Target, a DUF5678 domain-containing protein from Clostridium gasigenes: MWVRVQNKEILIDAKFIFINRGITKKSKGIIRASAINSVEETIIGQYESMEEAKIVFEDIQSNIADGKRLYIMP

Starting design, a 90-residue minibinder: NSNGLSPRDQAILDELIARAKIFMTAKLDAMRAKGEKITDEGFHELLQEFKRKQRSRIAQLGDMKLALNILAEEMVDFVLKEYPDIIDNN

Predicted starting complex, target first:
Amino acid sequence: MWVRVQNKEILIDAKFIFINRGITKKSKGIIRASAINSVEETIIGQYESMEEAKIVFEDIQSNIADGKRLYIMP
Amino acid sequence: NSNGLSPRDQAILDELIARAKIFMTAKLDAMRAKGEKITDEGFHELLQEFKRKQRSRIAQLGDMKLALNILAEEMVDFVLKEYPDIIDNN
């Protein structure tokens, strides 16, 4: 699925999407994505809490299930 | 109790974690000496630099994405434990 990176003019083809902790208290939940065959990841969204990040992650999952081809990171 | 990795992948991951701690120590000690703070973006970029340097070893993983996700979480724990003083919480 194509993803527009949070607050940026960047589209990436996200084949793997991860939810992880950040190291700072202002970004406790981080969503990362990678292309197939890449060792590198891109931060696509940062959220103040893991709860917020999980809501976004589940919304991405729902959009994939609905066959959507583009997701705009809130 | 397994994290879902094969024994071979676990051995490679353990090696990568050990190498990552050495790499991060060198980078973060230098930042501390300069009075610099690390952001989430800065930490992320250091981890990508490490992974680029270890690309050949990483390519030997069977379940690369699972192993690299565990590596990322291990490095979050490492930084929070060993370098809480340089985290940029602005």

The site spanned several target strands and their adjoining loops. One target loop presented Ile23 and Thr24, another presented Val39 beside the acidic Glu40 and Glu41, and the strands contributed Phe16, Phe18, Asn20, Arg21 and Arg32. The binder met this surface mainly with helices 2 and 3. All structures and outcomes here reflect computational predictions, and none was measured in a laboratory. Each candidate was made from and compared with the baseline, the best design up to that point.

The first candidate changed Lys65 to Tyr and Val79 to Phe in helix 3. Lys65 had lain against target Phe16 and Phe18 and hydrogen-bonded to Ser34 and the Ser38 backbone, while Val79 touched target Ile23. The pair was predicted to bind worse. Tyr65 kept the aromatic contacts but lost the bond to target Ser34. Phe79 still reached Ile23, but binder Ile38 and Val76 no longer did, possibly through crowding.

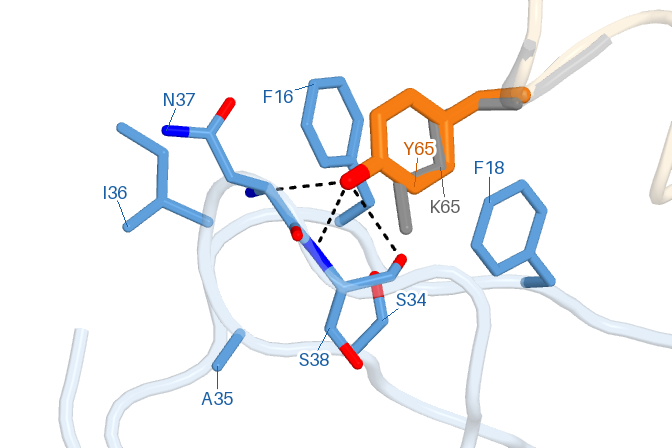
Lys65 (gray) to Tyr (orange), with target residues including Phe16, Phe18, Ser34 and Ser38 in blue. Only one of the repeated predictions is pictured each time, with dashes for its possible hydrogen bonds; only those that persist from model to model count as bonds in the text.

Lys65 to Tyr was next combined with Leu80 to Trp, at another helix 3 contact with target Ile23. Predicted binding was again worse. Trp80 reached target Arg21 and bonded to the Ile23 backbone, but binder Val79 lost Ile23. Tyr65 again lacked the bond to target Ser34, a plausible shared cost, although the tyrosine was never tested alone.

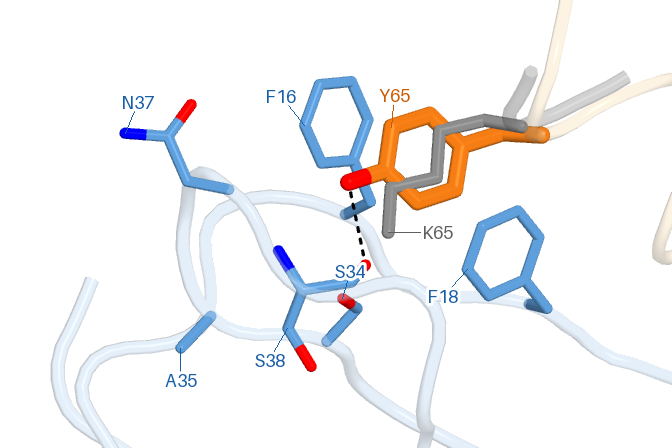
Lys65 to Tyr beside target Phe16, Phe18, Ser34 and Ser38.

Two loop mutations followed, Ile38 to Val and Asn89 to Tyr. Ile38 had touched target Ile23, and Asn89 had rested against target Lys25 and bonded to its backbone. This candidate was predicted to bind far worse. Both new residues kept their neighbors, but the Lys25 bond disappeared, as did binder Asp40's bond to the target Thr24 backbone. A looser hold on that target loop may have been responsible.

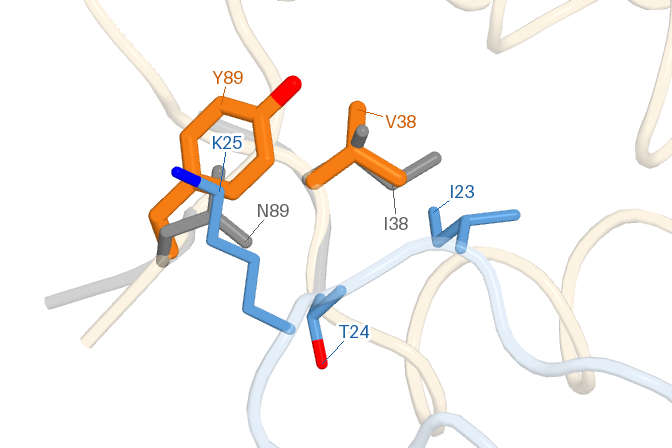
Asn89 to Tyr and Ile38 to Val, with target Ile23, Thr24 and Lys25.

In helix 2, Lys51 to Gln replaced a residue that touched target Val39, bonded to its backbone and formed a salt bridge with target Glu41. Predicted binding was about the same, and the baseline stayed. Gln51 kept only the backbone bond, suggesting that the salt bridge was dispensable.

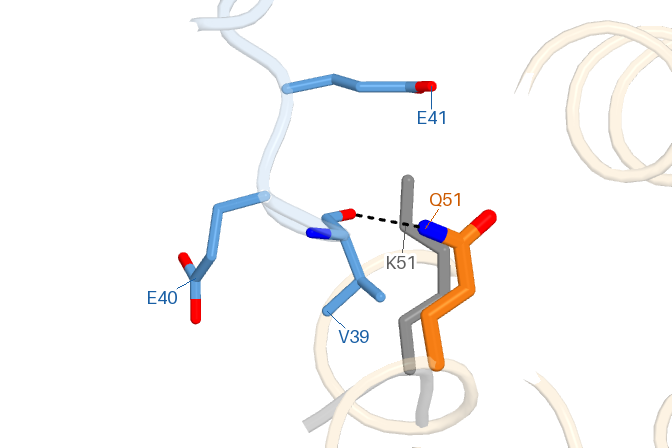
Lys51 to Gln near target Val39, Glu40 and Glu41.

Asp40 to Leu came with Asn90 to Trp. Asp40, in helix 2, had hydrogen-bonded to target Thr24 and the backbone of Ile23 and Thr24, and also touched Ile30. The terminal Asn90 only grazed target Lys26. The prediction was for far worse binding. Neither new residue could be placed reliably. Leucine's side chain cannot make aspartate's hydrogen bonds, which offers a likely explanation, though the tryptophan may have contributed.

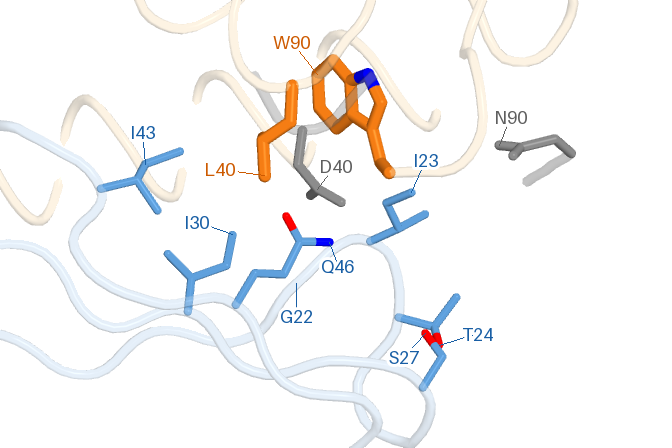
Asp40 to Leu and Asn90 to Trp, with target Ile23, Thr24, Ser27 and Ile30.

Another candidate paired Gln48 to Lys with Asn90 to Thr at the loosely engaged terminus. Gln48, in helix 2, had touched target Glu40 and bonded to the Glu41 backbone. Predicted binding hardly moved, and neither mutation was kept. Lys48 preserved the backbone bond but formed no salt bridge with either glutamate, while Thr90 merely brushed target Lys26.

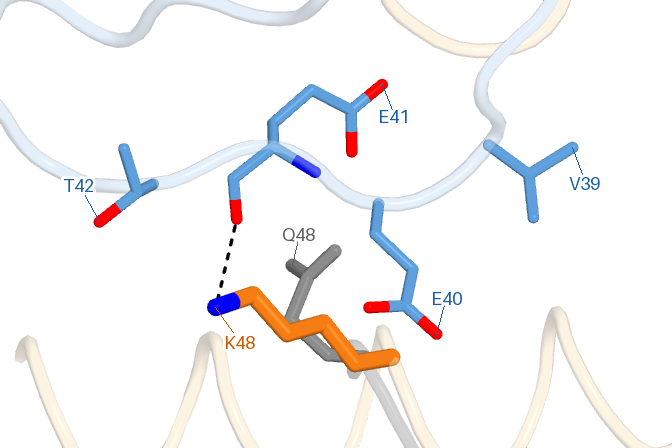
Gln48 to Lys alongside target Glu40, Glu41 and Thr42.

Glu73 to Tyr and Leu80 to Phe altered helix 3. Glu73 had hydrogen-bonded to target Asn20 and the Arg21 backbone and formed a salt bridge with Arg21, while Leu80 touched target Ile23. Together they were predicted to bind far worse. Tyr73 bonded to target Asn20 and the Ile19 backbone, and Phe80 touched Arg21 and Ile23. However, the arginine lost its salt bridges to both binder Glu73 and Asp77, and aromatic contact probably could not replace that charge pairing.

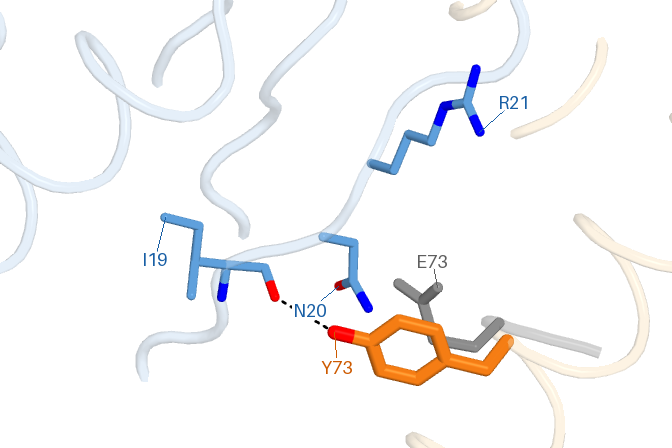
Glu73 to Tyr facing target Ile19, Asn20 and Arg21.

Lys65 to Arg, at the contact with target Phe16 and Phe18, was tried with Val76 to Phe, where valine had sat against target Arg21 and Ile23. Worse binding was predicted. Arg65 gained a salt bridge to target Glu41 but left Phe18. Phe76 traded target Arg21 for Asn20, and binder Asn69 and Glu73 lost hydrogen bonds to that strand, perhaps because the ring intruded.

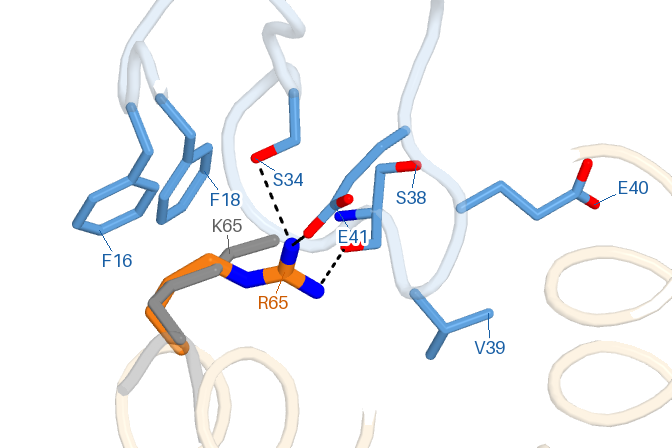
Lys65 to Arg among target Phe16, Phe18, Ser34, Ser38 and Glu41.

Gln48 to Met and Asn89 to Asp replaced residues that bonded to the target backbone at Glu41 and Lys25, respectively. The candidate was predicted to bind much like the baseline and was set aside. Asp89 preserved its bond, whereas Met48 gave up hydrogen bonding and lay against target Val39 and Glu40. Gains and losses around that loop seemed to cancel.

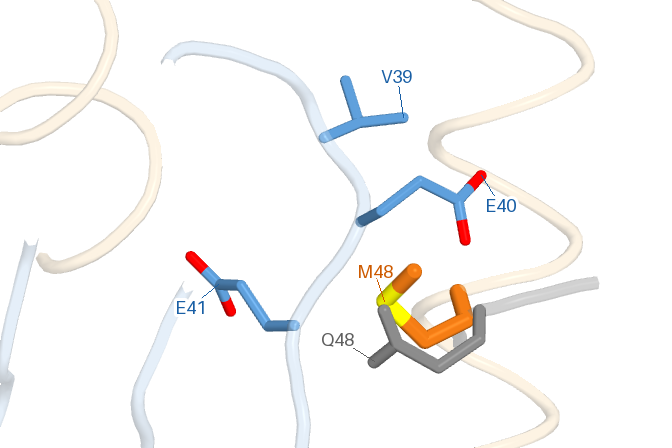
Gln48 to Met next to target Val39, Glu40 and Glu41.

Phe43 to Met and His44 to Glu changed neighbors in helix 2. Phe43 had touched target Ile23, while His44 lay along target Glu41, Thr42 and Ile43 and bonded to the Glu41 backbone. Binding was predicted to be far worse. Met43 still met Ile23, but Glu44 exchanged all of histidine's contacts for a salt bridge with target Arg32. That may have been a poor trade, although losing the Phe43 ring could also have mattered.

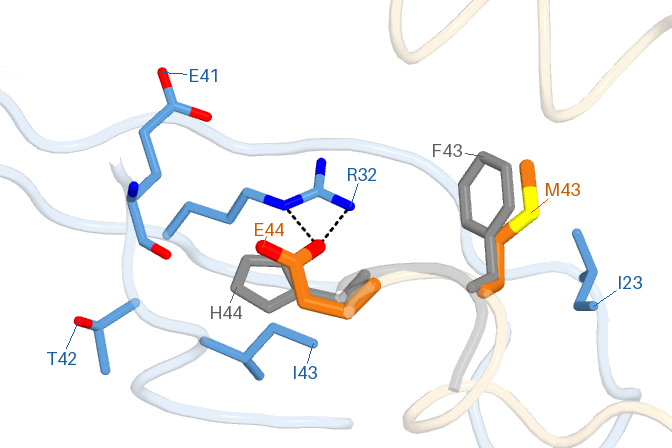
His44 to Glu and Phe43 to Met, with target Ile23, Arg32, Glu41, Thr42 and Ile43.

Lys51 to Gln, at the contact with target Val39 and Glu41, returned alongside Leu71 to Tyr, a helix 3 position with no lasting target contact. This combination was predicted to bind better and became the baseline. Gln51 bonded to target Glu41 and the Val39 backbone, binder Gln48 added a bond to Glu41, and binder Met64 reached Val39. Since Gln51 alone had been neutral, Tyr71 apparently mattered, by itself or in combination. It made no steady target contact either, so its effect was presumably indirect.

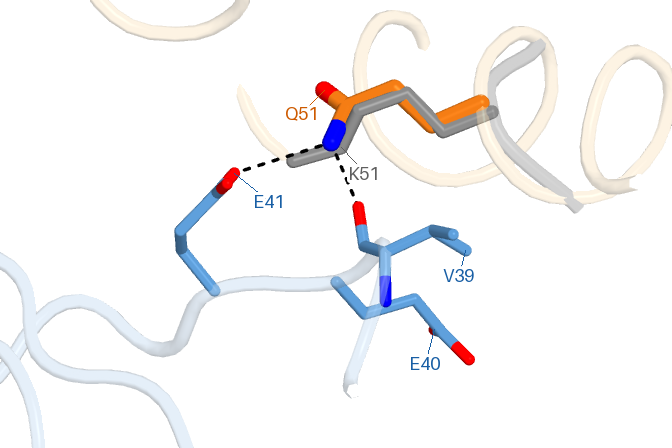
Lys51 to Gln beside target Val39, Glu40 and Glu41.

On that baseline, Val76 to Trp enlarged the side chain lying against target Arg21 and Ile23. The mutant was predicted to bind far worse. Trp76 touched target Asn20, Ile23, Ile30 and Arg32 but left Arg21, while binder Ile38, Asp40 and Glu73 each gave up contact. The large ring probably won its wider reach by disturbing its neighbors.

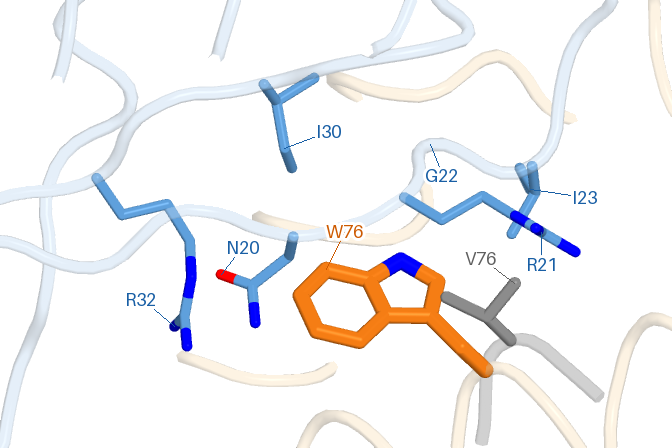
Val76 to Trp amid target Asn20, Arg21, Ile23, Ile30 and Arg32.

Ala59 to Leu lengthened a helix 2 residue that had made no consistent contact with the target. Better binding was predicted, and the mutation was carried forward. Leu59 reached target Val39, and covering more of that hydrophobic side chain apparently outweighed the loss of the salt bridge between binder Arg55 and target Glu40.

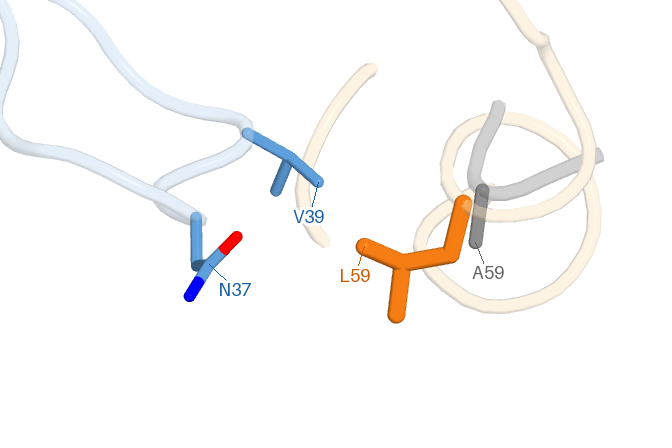
Ala59 to Leu with target Asn37 and Val39.

Gln51 to Ala and Glu73 to Asn shortened two polar residues, the former bonded to target Val39 and Glu41, the latter to target Asn20 and Arg21. The result was worse predicted binding. Ala51 only touched Val39, and Asn73 kept a bond to Asn20 but lost Arg21 entirely. Either loss of polar contacts could have accounted for the decline.

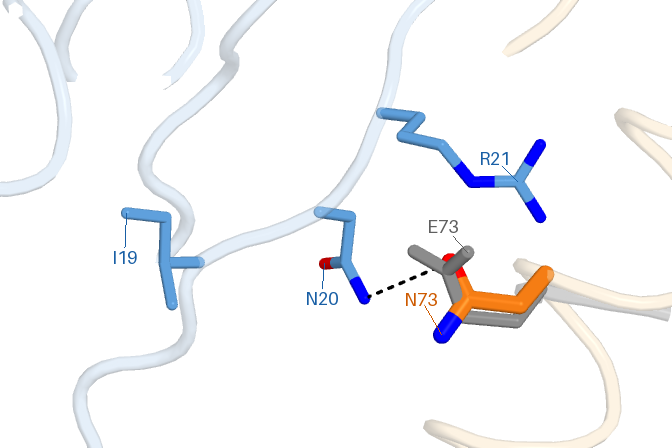
Glu73 to Asn opposite target Ile19, Asn20 and Arg21.

Val76 to Gln put a polar side chain at the contact with target Arg21 and Ile23. It was predicted to bind far worse. Gln76 bonded to the target backbone at Arg21 and Gly22, but binder Glu73 lost its bonds to Asn20 and the Arg21 backbone. As with phenylalanine and tryptophan, a residue larger than valine seemed to interfere with Glu73.

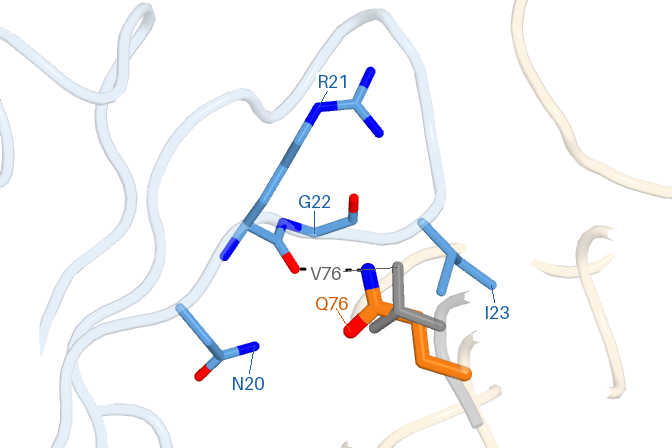
Val76 to Gln near target Asn20, Arg21, Gly22 and Ile23.

Gln48 to Met was then paired with Ala72 to Lys. Gln48 had touched target Glu40 and hydrogen-bonded to Glu41, while Ala72, in helix 3, scarcely reached target Asn20 and Arg32. The pair was predicted to bind better, and both mutations entered the baseline. Met48 lay against both glutamates. Lys72 bonded to target Asn20 and formed a salt bridge with target Glu41, despite the nearby positive charge of Arg32. That link between strand and loop was a plausible source of the gain, given that Met48 had appeared in a neutral candidate, but neither mutation was tested alone.

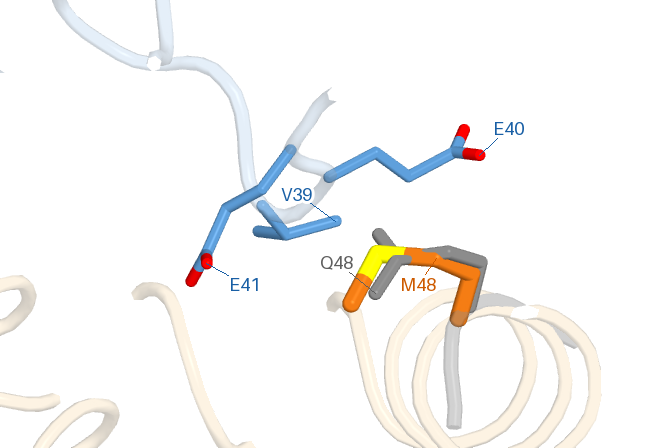
Gln48 to Met beside target Val39, Glu40 and Glu41.

Glu73 to Ser and Asp77 to Leu replaced the acids paired with target Arg21, of which Glu73 also held Asn20. This candidate was predicted to bind worse and was dropped. Ser73 made no persistent contact and Leu77 only skimmed the arginine, so the missing salt bridges and hydrogen bonds were the likely cost.

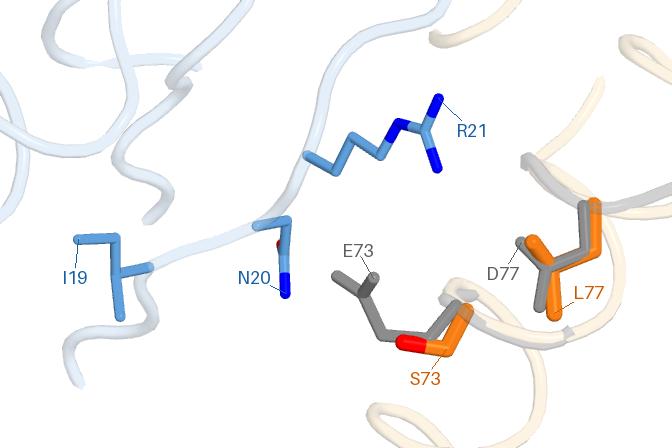
Glu73 to Ser and Asp77 to Leu, with target Ile19, Asn20 and Arg21.

The best design overall carried Gln48 to Met, Lys51 to Gln, Ala59 to Leu, Leu71 to Tyr and Ala72 to Lys. It was predicted to bind far better than the starting design, with a confidently modelled interface.

Final design: NSNGLSPRDQAILDELIARAKIFMTAKLDAMRAKGEKITDEGFHELLMEFQRKQRSRILQLGDMKLALNIYKEEMVDFVLKEYPDIIDNN

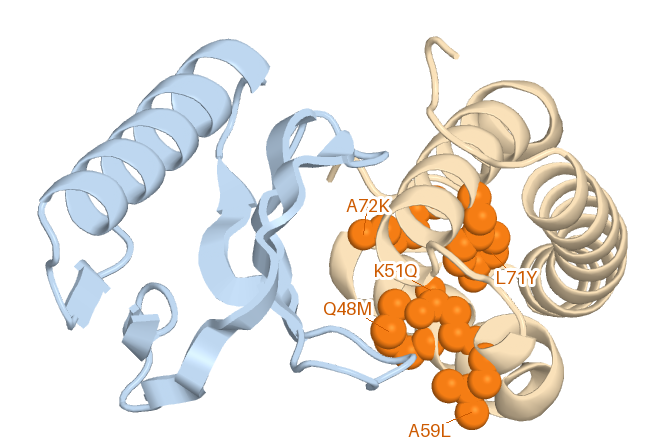
The final complex, with the target pale blue, the binder pale orange and side chains that differ from the start as orange spheres.

Taken together, the predictions favored hydrophobic cover for target Ile23 and Val39, framed by well-placed polar groups. Binder Ile38, Phe43, Val76, Val79 and Leu80 surrounded Ile23, with Asp40 and Asn89 hydrogen-bonding to the same loop. Binder Ile58 and Leu59 covered Val39, and the leucine was the only mutation shown to improve predicted binding alone. Nearby, the favored binder had a hydrogen-bond donor at 51, methionine at 48 and histidine at 44. Along helix 3, it had Lys65 across target Phe16 and Phe18, Lys72 between target Asn20 and Glu41, and acids at 73 and 77 for target Arg21, with Tyr71 apparently helping indirectly.

The clearest thing to avoid was a larger residue at binder position 76, whether aromatic or polar. The predictions also disfavored candidates that removed Asp40, His44, Lys65 or Glu73, or put aromatic rings at 79, 80 or 89, although that evidence came from paired mutations. New contacts tended to be favored where a small residue had left room, and seldom made up for disrupting the hydrogen bonds and salt bridges along target Asn20 to Lys25.